Q: Which surface of the target does the binder cover?

A: The target is a bacterial DUF4176 domain-containing protein, and the starting design, a helical minibinder of 93 residues, covers a helix near its C-terminus and a neighbouring loop. All structures and binding outcomes here are computed estimates, and none has been measured.

Q: The target sequence is: MKEVYFPELSDKIVLIYLSNRTSEETVVLENASFQIQGDKTFLVGRIAEGTTPNDWASGVSTAISWDSIEQYLVFDSLQEYMDRIARSYTGENFN

The starting binder is: SEEAQFEIRKKFFQILLERKRKKEPLEGLSEDQDVSIFIVFMKYFAKEALEQKKKYPKLYEEFKEIFKEFIEVLKEQGDENLEKIEKIYKEIQ

Modelled complex:
């Protein structure tokens, strides 16, 4: 078995920016974990509710190739993610 | 602060309402994405608004008024999500 140490993301919300895509094309996962399938690493999880048009993909399982991830951001909950969205549209800055 | 966060959530809800009235999505999103964000926003934040009703009764009532207006707009537009949103509204009465 390949011994690889990954952060624990199963209780987090992960916003993923994919390589070769615009910053407006993102994937938001819940229950995320890293999995090795064959010789490749994937970030596996379920599409978070409220993050696709008409919620068409909410709860759908997906696997994103590690090599396709440009950047990912980690939030403690969907609520925190939504609060940050709300702040960005109301003009409030927090730190 | 807890109060400031409540005010921000209320303001965002007002922004979503005004965008829905005009059928103009938030910058960078489609109209369908706006509704999806709204449903999830209401699902989580309506419950918290209810829990904060005693602390911030004026903010709570303002939040409910915006919610009522959103339901009215959904009815006028024949939006398919009306039933889901009305269910959430009943839960915070």

How do the two meet?

A: The binder's first helix lays Ile8 and Phe12 along the target helix, and its Arg9 forms a salt bridge with target Asp83. A binder loop meets target Tyr89, and the second helix spans target Met82 and the target loop around Glu49 and Asn54. Each step makes substitutions in the best binder so far, called the parent, and is compared with it.

Q: Does Glu27Pro strengthen the binder's hold on the target?

A: No, predicted binding stays roughly where it was. This loop residue hydrogen-bonds to target Tyr89 through its backbone, and proline preserves that bond. Its ring also rests against the tyrosine, without evident benefit, so the parent stays.

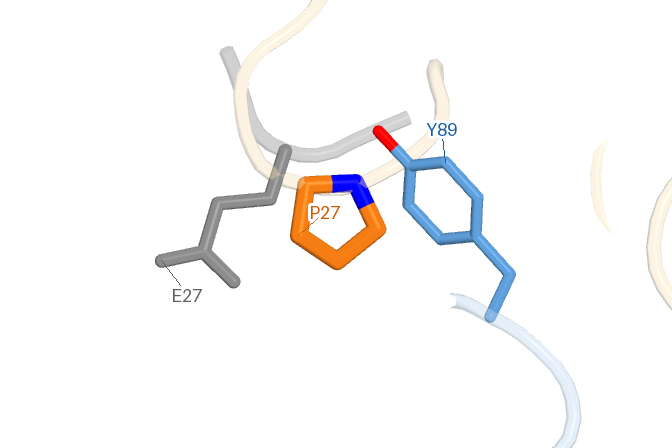
Glu27Pro beside target Tyr89, with the old side chain gray, the new one orange and the target blue. These views use one predicted model apiece and draw its polar contacts as dashes; only those that persist from model to model count as bonds in the text.

Q: Does Tyr60Phe favour binding or disfavour it?

A: Neither, the prediction suggests. Position 60 lies in the binder's third helix and makes no lasting contact with the target, with or without its hydroxyl. Tyrosine remains.

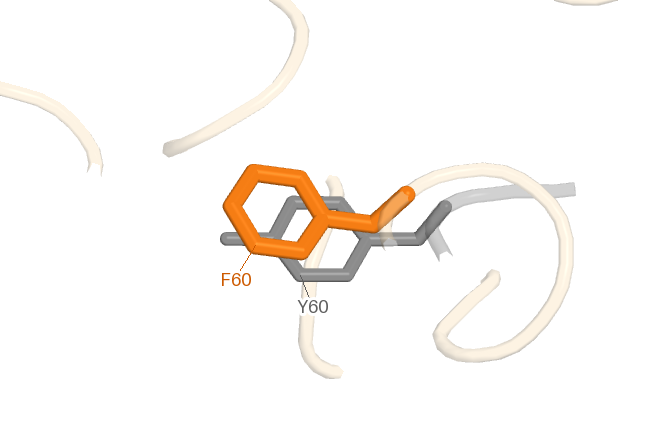
Tyr60Phe, with no target residue near enough to be drawn.

Q: Would Gln5Lys + Phe12Met + Phe45Pro + Glu48Phe be worth keeping?

A: No, predicted binding declines. In the parent, Gln5 and Glu48 hydrogen-bond to target Asp83 and Gln79 respectively, and both phenylalanines lie against the target helix. The variant cannot be placed reliably, so its contacts are unknown. Proline may disrupt the binder's second helix, but any of the four substitutions could contribute.

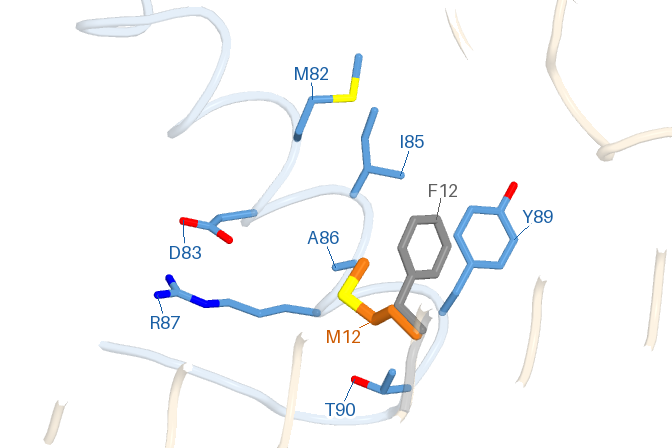
Phe12Met, with the variant overlaid on the parent's pose, near target Ile85, Ala86 and Tyr89.

Q: What does Ile8Val + Gln33Lys do to affinity?

A: It leaves predicted affinity about the same, and the parent stands. The shorter Val8 still meets target Ala86, Arg87 and Glu92 but no longer reaches Phe94. In the binder's second helix, position 33 trades target Pro53 for Thr51.

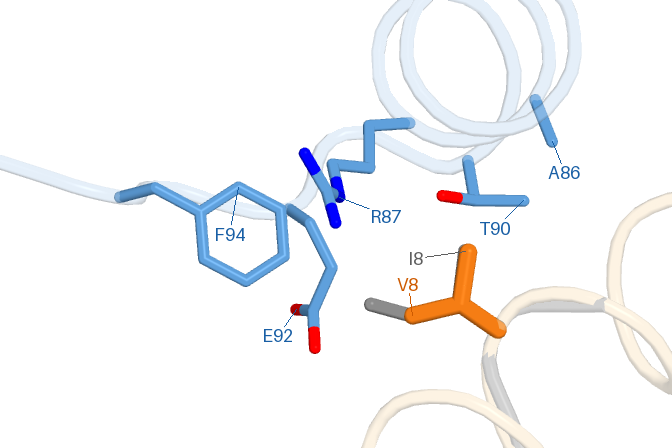
Ile8Val among target Ala86, Arg87, Glu92 and Phe94.

Q: Does Ile8Ser + Lys11Arg + Lys43Asn + Glu80Gln make the binder less effective?

A: Yes, it is predicted to bind less well and is dropped. In the parent, Lys11 and Glu80 only graze the target, whereas Ile8 nestles against it and Lys43 pairs with target Glu49. No dependable pose emerges for the variant, though losing a hydrophobic contact and a salt bridge is a plausible cause.

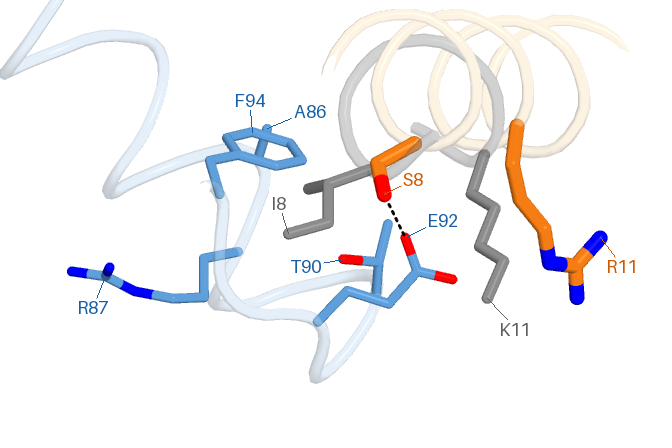
Ile8Ser and Lys11Arg near target Ala86, Arg87, Thr90 and Glu92.

Q: What is Asp32Gln likely to do to binding?

A: Likely nothing, by the prediction. Asp32, in the second helix, touches target Pro53 and hydrogen-bonds to Asn54. Glutamine keeps the proline contact and bonds to target Asn54 backbone to backbone, so the negative charge seems dispensable. The parent is unchanged.

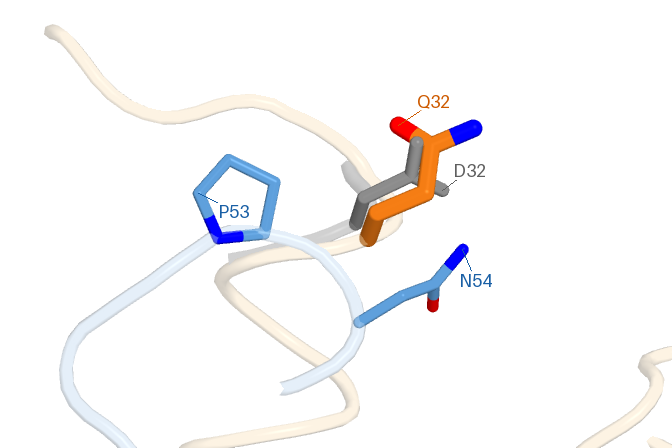
Asp32Gln next to target Pro53 and Asn54.

Q: Does Phe12Leu + Tyr44Leu strengthen the hold?

A: No, predicted binding gets far weaker, and the pair is discarded. Binder Phe12 covers target Ile85, Ala86 and Tyr89, while binder Tyr44 touches target Leu78 and hydrogen-bonds to Glu49. The variant has no reliable placement. Leucine offers neither a broad ring nor a hydroxyl, which may matter at either site or both.

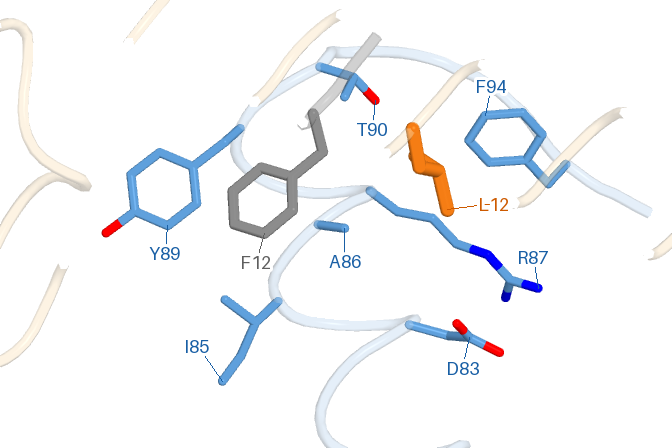
Phe12Leu facing target Ile85, Ala86 and Tyr89.

Q: Does Ile8Val + Ile15Leu + Asp32Glu + Gln52Ile favour binding or disfavour it?

A: It favours predicted binding, and all four enter the parent. Val8 again gives up target Phe94, and position 15 shifts from target Thr90 to Tyr89. Glu32 stays against target Pro53 and Asn54 without the aspartate's hydrogen bond, and position 52 has no stable contact either way.

Elsewhere, binder Phe12 gains target Thr90, binder Phe41 reaches target Ala86, and binder Glu80 bonds to target Asn54, while the binder's Val40 and Phe45 lose some packing. The interface seems to resettle, and no single substitution can take the credit.

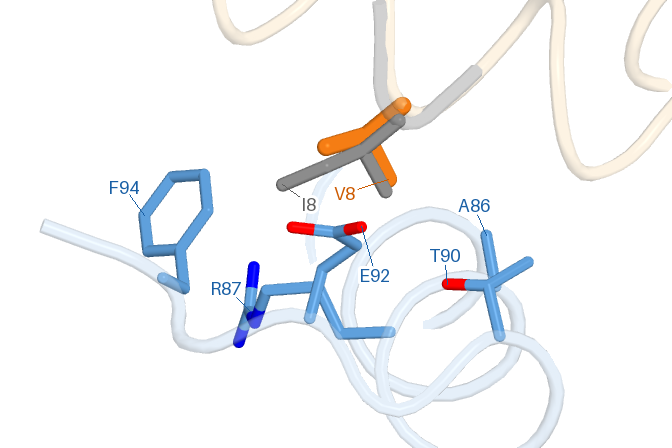
Ile8Val beside target Ala86, Arg87, Thr90, Glu92 and Phe94.

Q: Would Glu2Ile + Gln5Arg be worth adopting?

A: Yes, modelled binding improves, and both carry forward. Position 2 makes no persistent contact before or after. Binder Gln5 lies against target Phe94 in this parent, whereas arginine brushes target Gln79 and Asp83. Binder Tyr44 also gains a hydrogen bond to the backbone of target Gln79. A more positive first helix may suit the acidic aspartate, though these light contacts explain little.

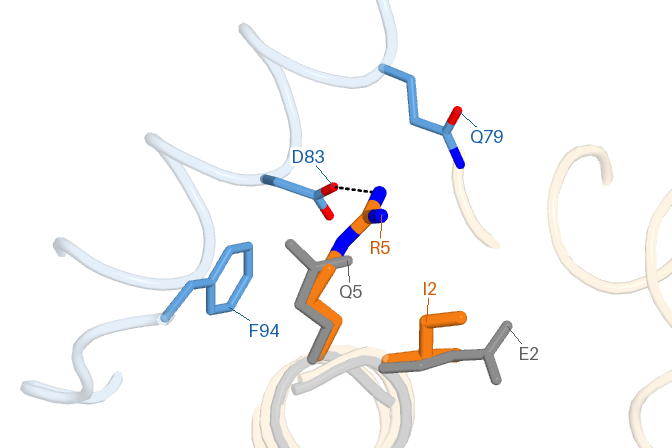
Gln5Arg and Glu2Ile, with target Gln79, Asp83 and Phe94.

Q: What does Arg9Tyr do to affinity?

A: It reduces computed affinity, so the parent stays. Arginine, in the first helix, touches target Gln79 and forms the salt bridge with Asp83. Tyrosine hydrogen-bonds to that aspartate and lies against target Met82 and Ala86, but binder Glu32 and Tyr44 lose their bonds to the target backbone. In this setting, the added packing apparently fails to repay the lost polar contacts.

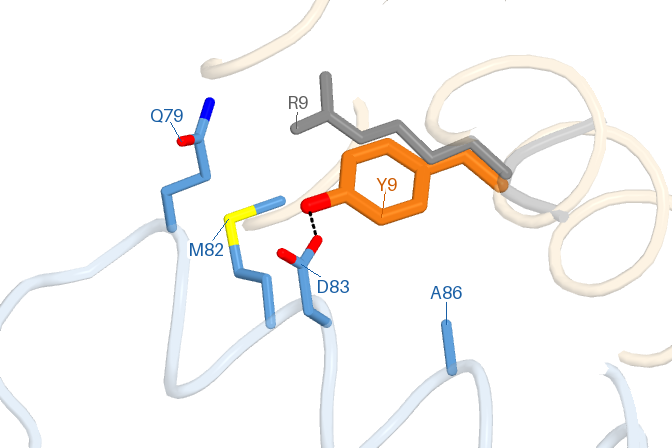
Arg9Tyr among target Gln79, Met82, Asp83 and Ala86.

Q: Does Arg9Tyr + Phe41Leu make the binder less effective?

A: No, it is predicted to be more effective and becomes the parent. Tyr9 replaces the salt bridge with hydrogen bonds to target Gln79 and Asp83, and touches Ala86. Binder position 41, in the second helix, withdraws from that alanine while keeping target Met82. Since tyrosine alone does worse, the smaller leucine may be making room for its ring. Whether leucine would help by itself is unknown.

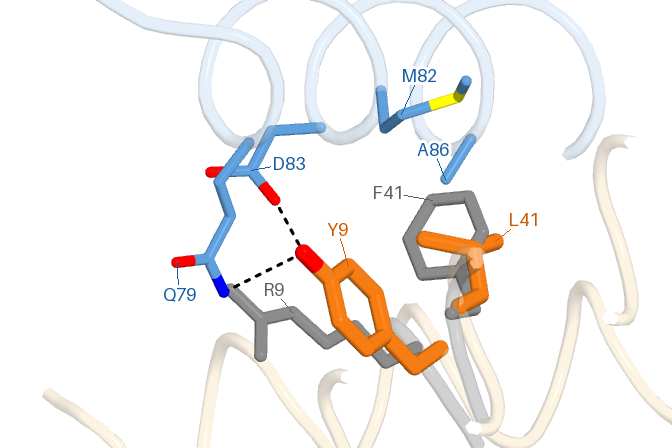
Arg9Tyr and Phe41Leu around target Gln79, Met82, Asp83 and Ala86.

Q: What is Gln33Leu likely to do to binding?

A: It is expected to enhance it, and leucine is kept. Glutamine touches target Pro53, whereas leucine settles against Thr51 and Thr52 of the same loop. Threonine has a methyl group that can suit a nonpolar neighbour. The earlier lysine also reaches target Thr51 without a gain, albeit in another background, so hydrophobic fit may count for more than simply making contact.

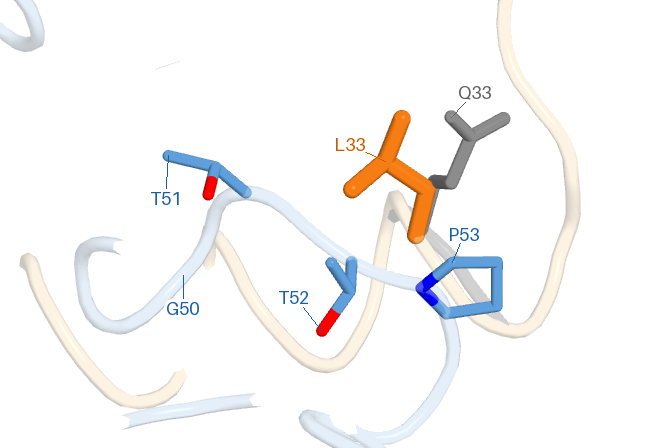
Gln33Leu against target Thr51, Thr52 and Pro53.

Q: Does Phe12Ala + Leu26Met tighten the binder's grip?

A: No, modelled binding is much weaker, and neither is retained. Ala12 still meets target Ala86 and Tyr89 but loses Ile85 and Thr90. Met26 touches target Tyr89 as leucine does. Binder Leu16 and Ile37 pick up contacts nearby, yet hydrogen bonds to target Gln79 and Tyr89 disappear. A gap left by the missing ring is a likely cause, although methionine may contribute.

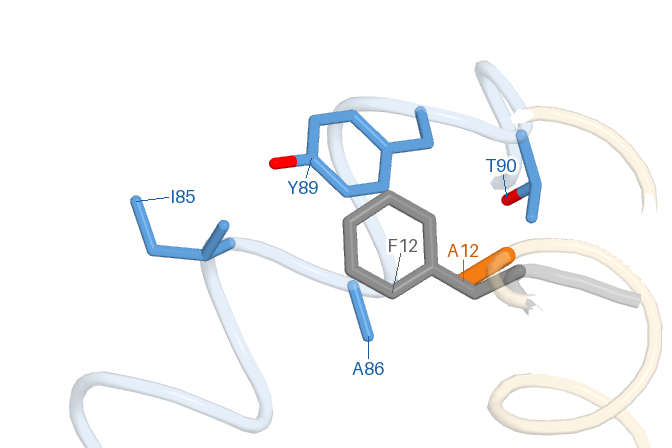
Phe12Ala opposite target Ile85, Ala86, Tyr89 and Thr90.

Q: Is Arg19Lys + Ser36Val favourable or unfavourable for binding?

A: Favourable in the prediction, and both join the parent. Position 19 has no regular target contact with either side chain. Binder Ser36 touches target Gly50 and hydrogen-bonds to the backbone of Thr52, Asn54 and Asp55. Valine gives up those bonds and fits against target Gly50, Asn54 and Asp55. Snug packing may be worth more than bonds that water could also supply, though valine is not tested alone.

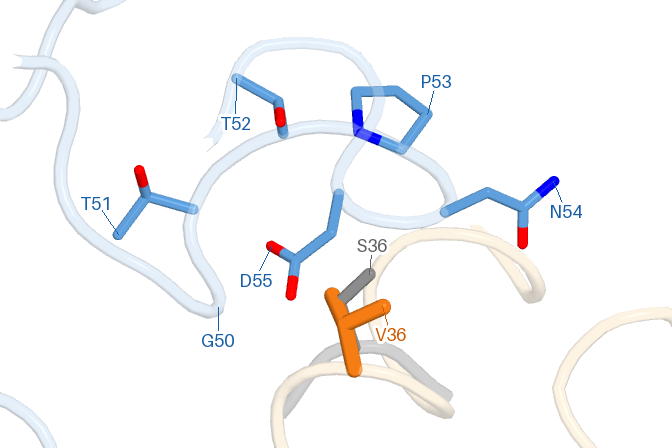
Ser36Val beside the target loop from Gly50 to Asp55.

Q: Would Leu29Ile + Val36Ile be worth keeping?

A: No, predicted binding falls sharply. Loop position 29 still touches target Tyr89, position 36 keeps the same three partners, and binder Glu80 loses its packing against target Asn54. The contacts hardly explain so large a drop. The extra carbon at 36 might crowd the target loop, or the altered branching at 29 might strain the binder's own loop.

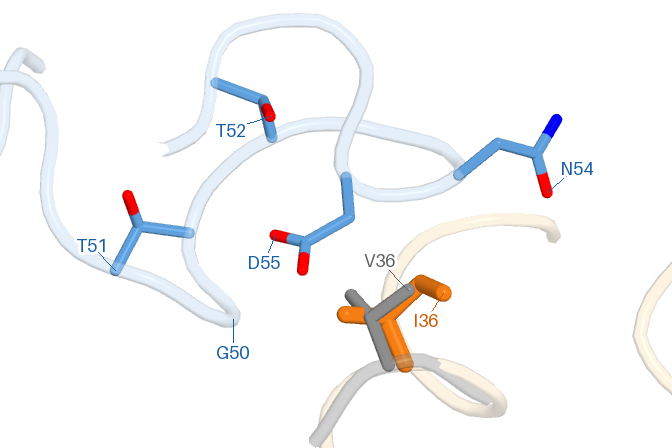
Val36Ile near target Gly50, Asn54 and Asp55.

Q: What does Leu26Trp + Leu33Trp do to affinity?

A: It greatly reduces predicted affinity, so both leucines stay. Trp26 keeps target Tyr89, and Trp33 adds target Pro53 to the two threonines. The binder's first helix gains contacts too, but its Ile37 loses target Met82 and its Glu80 lets go of target Asn54. The bulky rings may wedge parts of the interface apart.

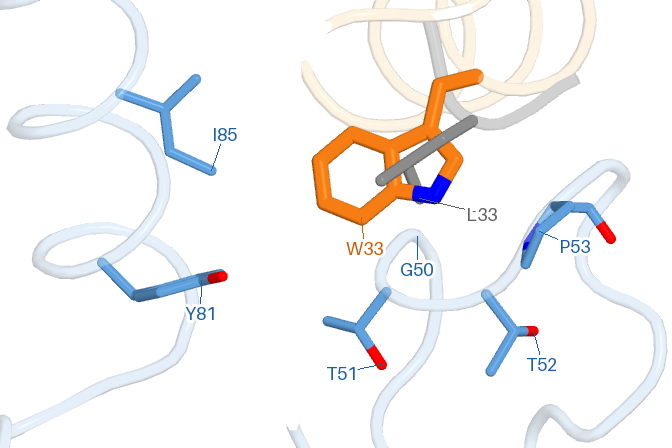
Leu33Trp with target Thr51, Thr52, Pro53, Tyr81 and Ile85.

Q: Does Leu26Val + Ile37Thr leave the binder less effective?

A: Yes, far less effective by the computed estimate, and the parent stands. Val26 still reaches target Tyr89. Ile37, in the second helix, rests on target Met82, whereas threonine only skims it and Gly50. A smaller, polar side chain probably suits methionine poorly, but shortening position 26 may also cost something.

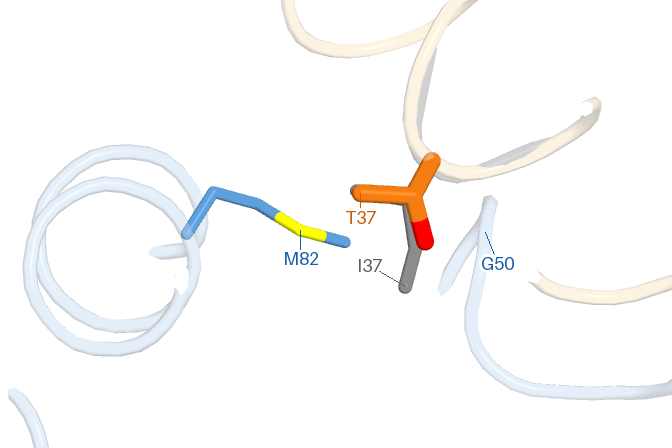
Ile37Thr near target Gly50 and Met82.

Q: Which design comes out best overall?

A: The one carrying Glu2Ile + Gln5Arg + Ile8Val + Arg9Tyr + Ile15Leu + Arg19Lys + Asp32Glu + Gln33Leu + Ser36Val + Phe41Leu + Gln52Ile. It is predicted to bind far better than the start, with a confidently modelled interface.

Its sequence is: SIEARFEVYKKFFQLLLEKKRKKEPLEGLSEELDVVIFIVLMKYFAKEALEIKKKYPKLYEEFKEIFKEFIEVLKEQGDENLEKIEKIYKEIQ

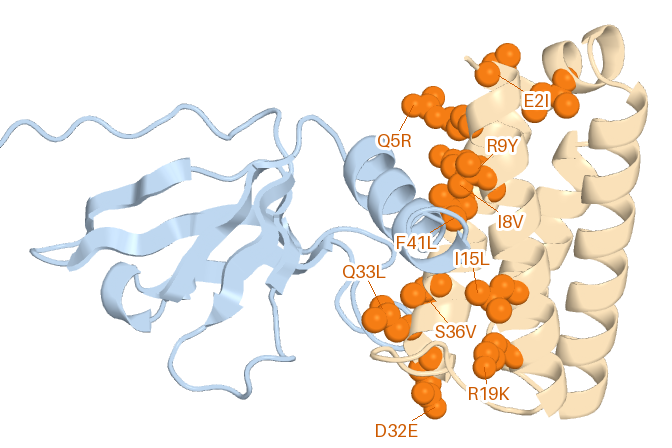
The whole final complex, with the target pale blue, the binder pale orange and side chains that differ from the start as orange spheres.

Q: What does this target want from a binder?

A: Along the target helix, the predictions favour an aromatic Phe12 over target Ala86, Tyr89 and Thr90, with binder leucines 15, 26 and 29 gathered around the tyrosine. They favour aliphatic side chains at binder positions 37, 40 and 41 against target Met82. At the target loop, they favour nonpolar residues of moderate size, the binder's Leu33 and Val36.

Polar contacts complete the final model. Binder Arg5 and Lys43 form salt bridges with target Asp83 and Glu49 respectively, and the binder's Glu32 backbone, Glu80 and Asn81 hydrogen-bond to target Asn54. Binder Tyr9 bonds to target Gln79 and Asp83, but is favoured only in the company of Leu41.

The predictions argue against shrinking the binder's Phe12, enlarging positions 33 and 36 further, making position 37 polar, replacing Leu26 or putting proline in the second helix. Each warning comes from combined substitutions, so the blame at any one position remains an inference.